# Nanobody design against a bacterial plasmid stabilization system protein

Target sequence: MRDYIFLRQAERYLRKMQPNDQVRIFNALDSLIADASTLDIKSLKGRSDFRLRVGKYRILFREDRENQVYVITSIGSRGDVYK

Starting nanobody, numbered sequentially along the chain: QVQLVESGGGLVQPGGSLRLSCVASGFTFSSDEMFWMGWFRQAPGKEREGLSRILIGDTTYTSYSDSVKGRFTISRDNAKNTVYLQMNSLKPEDTAVYYCARSVYDRSSQRLYYYWGQGTQVTVSS

All structures and binding effects here come from computation rather than measurement.

## 1. D32->Y/Y114->W

Binder D32 in CDR1 only grazes target R15, as Y114 in CDR3 does target D3. Making them tyrosine and tryptophan is predicted to be severely damaging. No reliable binding pose emerges, and either larger side chain could be responsible.

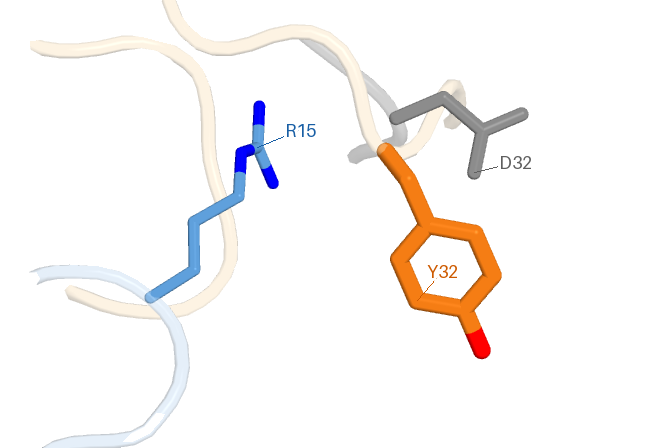
D32->Y beside target R15, with the old side chain gray, the new one orange and the target blue. Here and below, any dashes link polar atoms that lie close in one sampled model; some don't hold up in repeat predictions, and the text doesn't count them.

## 2. S31->E

Glutamate replaces S31 in CDR1, which makes a backbone hydrogen bond to target R15. The change is predicted to be tolerated, with no clear gain, so the parent sequence stays. E31 finds no lasting contact, despite a charge that could complement the arginine.

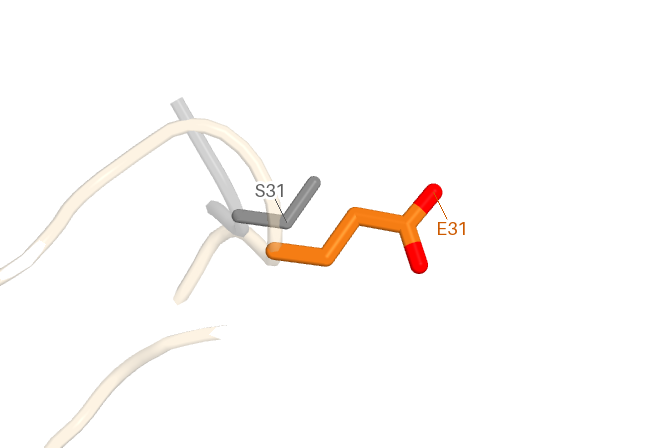
S31->E, with no target residue near enough to show.

## 3. R53->L/L55->F

In CDR2, R53 forms salt bridges with target D3 and D30 and rests against Y4, while binder L55 contacts target F26. Changing both is predicted to be damaging and leaves the pose uncertain. Leucine cannot pair with the acids, a plausible cause, though the bulkier F55 may also contribute.

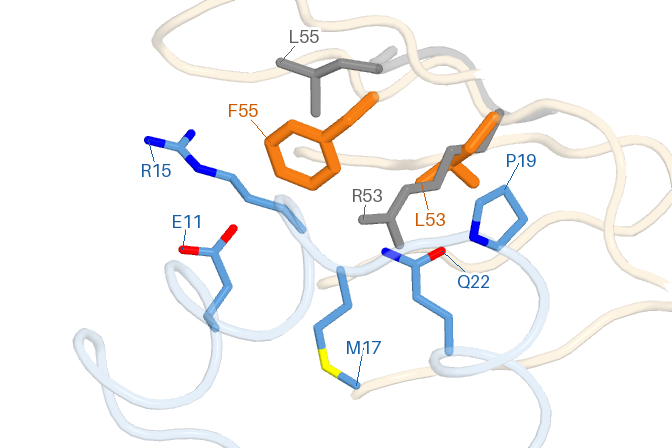
R53->L/L55->F with target E11, R15, M17, P19 and Q22, the parent overlaid on the variant's pose.

## 4. S31->T/Y61->S

This variant alters S31, with its backbone bond to target R15, and Y61 in CDR2, which lies against helical target residues V23, F26, N27 and D30 and hydrogen-bonds to the last two. The predicted effect is highly damaging, with no dependable pose. Serine is probably too short to cover that surface, although its effect is not isolated.

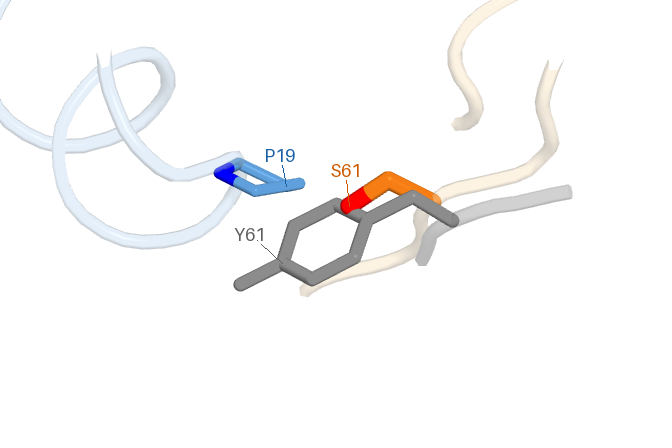
Y61->S with target P19, the parent overlaid on the variant's pose.

## 5. Y61->E/L112->V

Here the helix-facing Y61 becomes glutamate, and valine replaces L112, a CDR3 residue that touches target N67 and V69 and makes a backbone hydrogen bond to N67. Together they are predicted to be damaging. The binder cannot be placed reliably; glutamate may be repelled by target D30, and valine may lack reach.

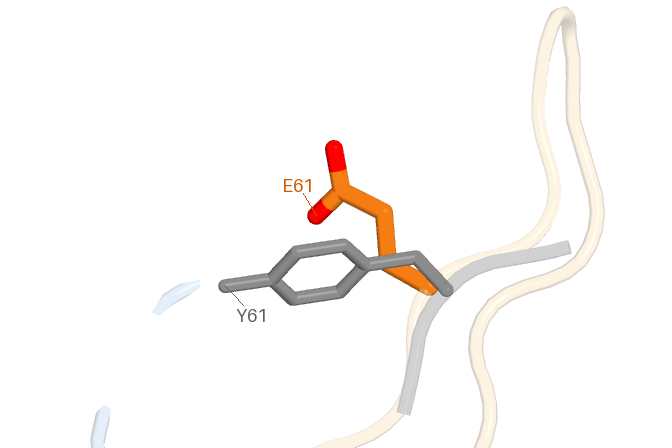
Y61->E, the parent overlaid on the variant's pose, with no target residue near enough to show.

## 6. Y61->V

Valine alone replaces the tyrosine lying along target V23, F26, N27 and D30. This is predicted to be damaging, and the pose is unresolved. A small hydrophobic group apparently cannot stand in for a broad ring with a hydrogen-bonding hydroxyl.

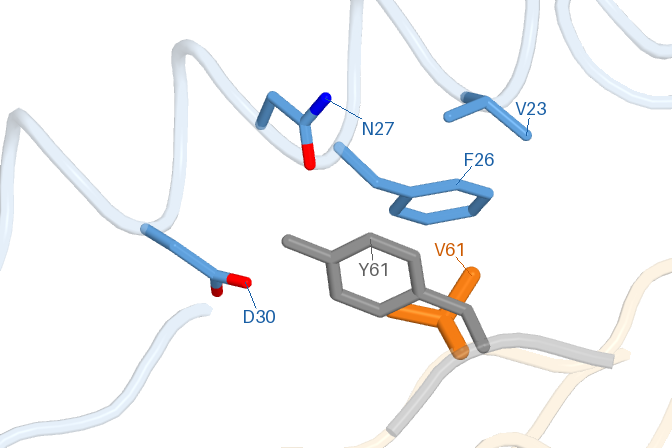
Y61->V with target V23, F26, N27 and D30.

## 7. E33->Q/Y61->M

Binder E33, which brushes target E11 and R15, loses its charge, while Y61 on the target helix becomes methionine. The pair is predicted to be damaging and yields no trustworthy pose. Methionine offers length but neither ring nor hydroxyl, which fits a preference for tyrosine, though Q33 may share the blame.

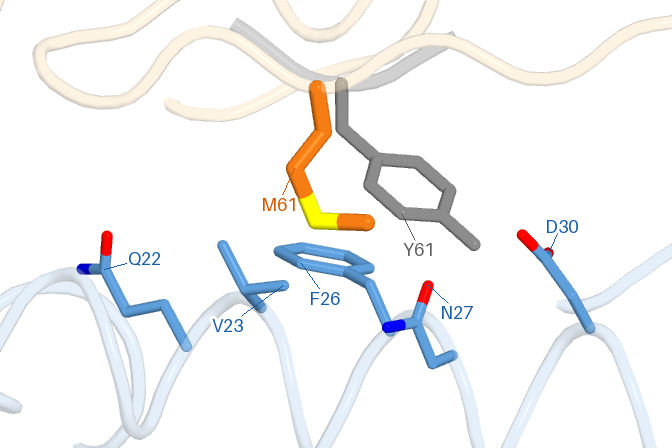
Y61->M with target Q22, V23, F26, N27 and D30.

## 8. G57->S/L112->F

G57 in CDR2 has no stable target contact, whereas L112 sits against target N67 and V69. Introducing serine and phenylalanine is predicted to be advantageous, and this variant becomes the parent sequence.

F112 still touches N67 and V69 and also reaches D3 and I5 on a target strand. Hydrogen bonds appear from binder W36 to the target Y4 backbone and from binder Y114 to target D3. Since S57 finds no steady partner, the ring's wider coverage is the likelier explanation, but the changes are not tested separately.

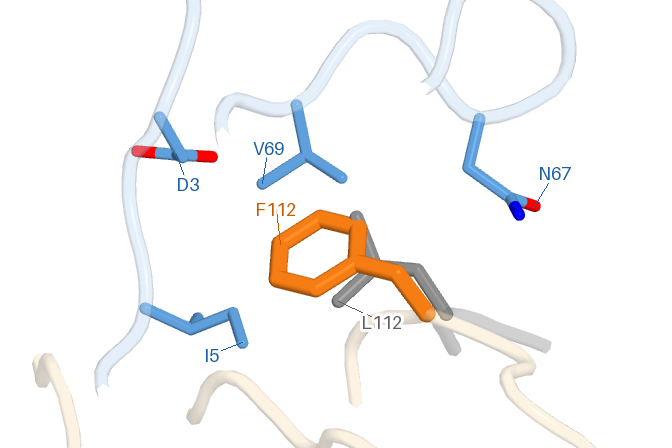
L112->F with target D3, I5, N67 and V69.

## 9. D58->E/T59->I

Two CDR2 neighbours change: D58, which scarcely reaches target R15, and T59, which hydrogen-bonds to target Q22. The result is predicted to be advantageous, and both changes are carried forward.

The longer E58 forms a salt bridge with target R15, and I59 nestles against target L14, R15, Q22 and F26. Binder W36 gains contact with target F26, while binder Y61 loses its bond to that residue's backbone and its packing against target N27. Better charge pairing, added hydrophobic contact or both may outweigh those losses.

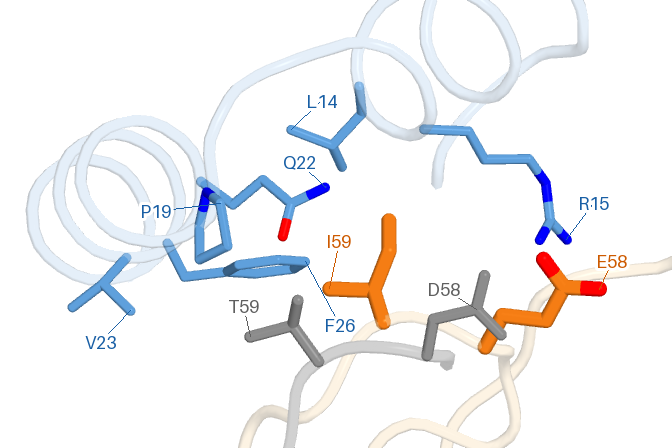
D58->E/T59->I with target L14, R15, P19, Q22, V23 and F26.

## 10. S31->E

Glutamate again replaces S31, which has no persistent target contact in the current parent sequence. This time the change is predicted to be advantageous, and it is kept.

Binder E31 and E33 both gain backbone hydrogen bonds to target R15. Binder R53 adds a hydrogen bond to target Y4, and binder R107 a salt bridge with target E11. Meanwhile, W36 loses its bond to the target Y4 backbone, and Y105 its contacts with target L7 and R62. Given the neutral result in variant 2, the benefit may reflect how the loops settle in this background, since the glutamate makes no salt bridge itself.

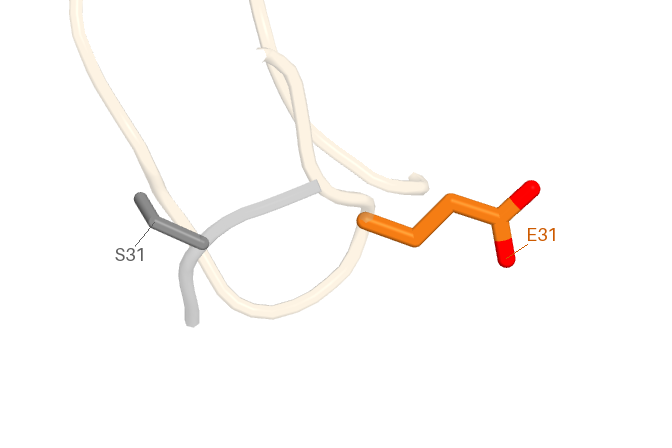
S31->E, the parent overlaid on the variant's pose, with no target residue near enough to show.

## 11. F112->I/Y114->F

Binder F112 covers target D3, I5, N67 and V69, with a backbone bond to N67, and binder Y114 hydrogen-bonds to D3. Replacing them is predicted to be strongly damaging. I112 touches only V69, and F114, lacking the hydroxyl, has no steady partner. Both losses probably loosen CDR3's hold in the model.

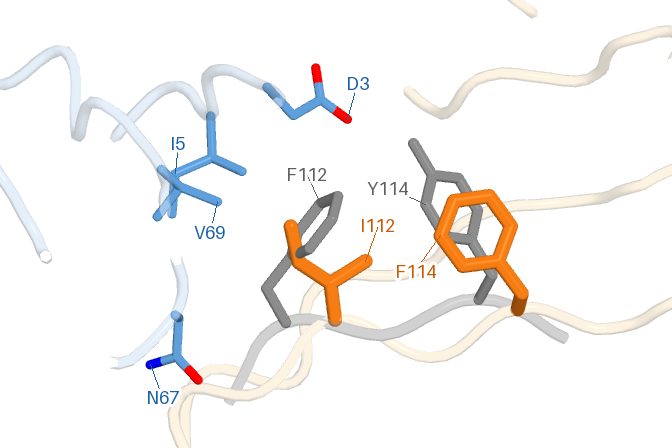
F112->I/Y114->F with target D3, I5, N67 and V69.

## 12. S57->G/F112->Q

S57, now just brushing target R15, reverts to glycine, and glutamine replaces the ring spanning target D3, I5, N67 and V69. The combination is predicted to be damaging.

G57 has no stable contact, and Q112 retains only target V69. Other contacts shift both ways: binder Y105 gains target L7 and V71, for example, while binder R53 loses its bond to target Y4. The result suggests that this patch suits an aromatic ring, although glycine's flexibility could matter too.

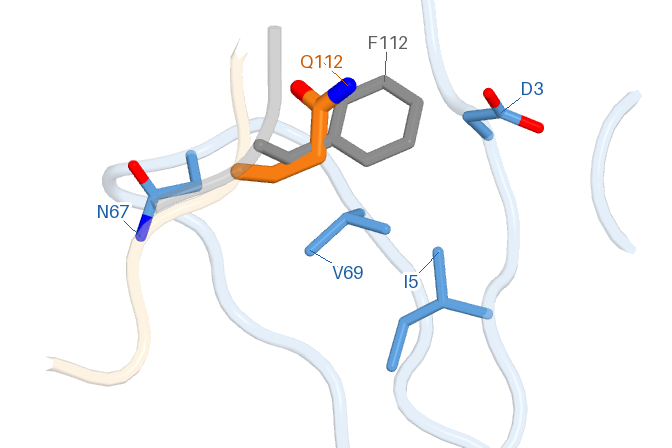
F112->Q with target D3, I5, N67 and V69.

## 13. I59->V/T60->I

In CDR2, I59 lies against target L14, R15 and Q22, and T60 skims target V23. Shortening the first and making the second hydrophobic is predicted to be damaging. V59 trades target L14 for F26, I60 makes no lasting contact, and binder D32 and F112 lose their backbone bonds to the target. Reduced reach at 59 or a disturbed loop at 60 could explain it.

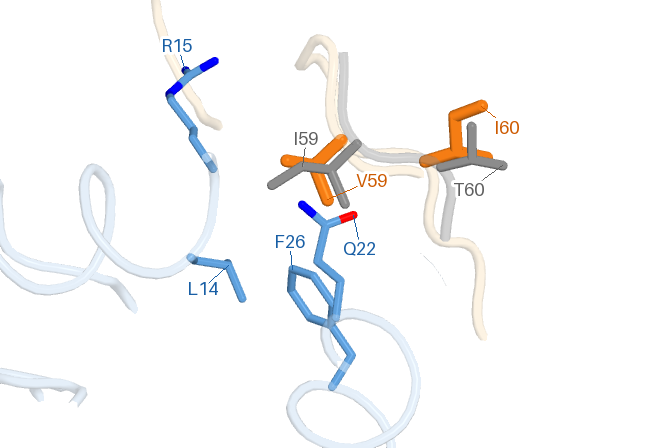
I59->V/T60->I with target L14, R15, Q22 and F26.

## 14. W36->L/I59->M

Leucine replaces W36 in CDR1, which touches target Y4 and F26, and methionine replaces I59 beside target L14, R15 and Q22. A damaging effect is predicted. M59 keeps the same partners, but L36 reaches only Y4, and binder F112 loses its backbone bond to target N67. The smaller side chain at 36 is a plausible but unproven cause, and contacts gained by binder Y105 and R107 do not appear to compensate.

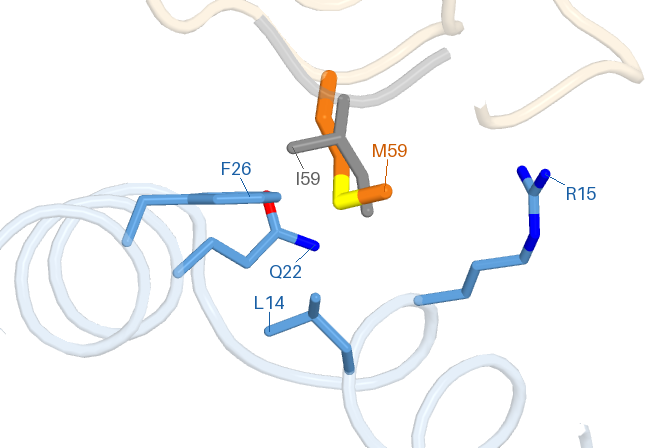
I59->M with target L14, R15, Q22 and F26.

## 15. R53->H/Y114->D

Both changes affect partners of target D3: Y114 hydrogen-bonds to it, and R53 pairs with it while also engaging target D30 and Y4. The variant is predicted to be severely damaging and has no reliable pose. Histidine is shorter and mostly neutral, so it probably forfeits the salt bridges, while aspartate may repel D3.

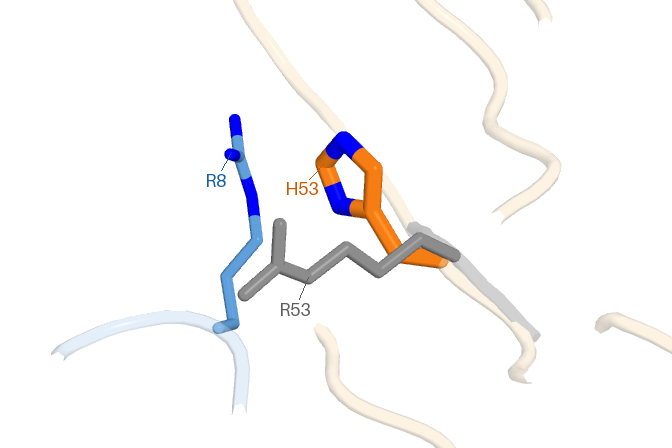
R53->H with target R8, the parent overlaid on the variant's pose.

## 16. R107->F

R107 in CDR3 hydrogen-bonds to the target F6 backbone and forms a salt bridge with target E11, but sits near the positively charged target R8. Phenylalanine here is predicted to be damaging. F107 rests against target L7, and binder F40 picks up target M1. The lost polar contacts seem to be worth more than the new packing and any relief from repulsion.

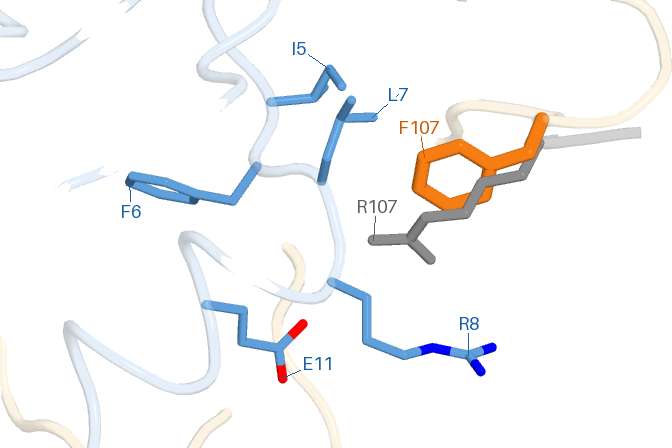
R107->F with target I5, F6, L7, R8 and E11.

## Final design

The best design is variant 10, which carries S31->E/G57->S/D58->E/T59->I/L112->F. Together these changes are predicted to be strongly advantageous over the start, with moderate confidence in the modelled interface.

Final sequence: QVQLVESGGGLVQPGGSLRLSCVASGFTFSEDEMFWMGWFRQAPGKEREGLSRILISEITYTSYSDSVKGRFTISRDNAKNTVYLQMNSLKPEDTAVYYCARSVYDRSSQRFYYYWGQGTQVTVSS

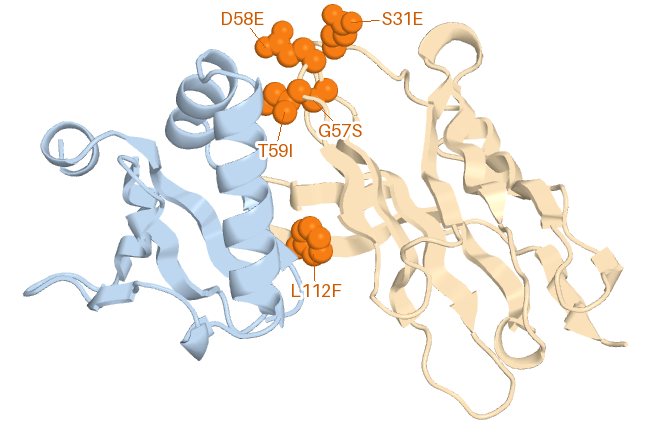
The final complex, with the target pale blue, the binder pale orange and side chains that differ from the start as orange spheres.

## What this target wants from a binder

The predictions favor aromatic side chains across the interface: tyrosine at 61 for the target helix around F26, N27 and D30, phenylalanine at 112 for target D3, I5, N67 and V69, and probably tryptophan at 36 for target Y4 and F26. Isoleucine at 59 adds hydrophobic contact near target L14.

They also favor matched polar partners: arginine at 53 for target D3 and D30, arginine at 107 for target E11, glutamate at 58 for target R15, and a tyrosine hydroxyl at 114 for target D3. Binder residues 31 to 33 engage target R15 through backbone bonds, with glutamate at 31 helping only in the later background.

The predictions argue against non-aromatic residues at 61 or 112, removing either arginine, and placing acids beside target D3 or D30. Only positions 31, 61 and 107 are tested singly, so the other preferences are less certain.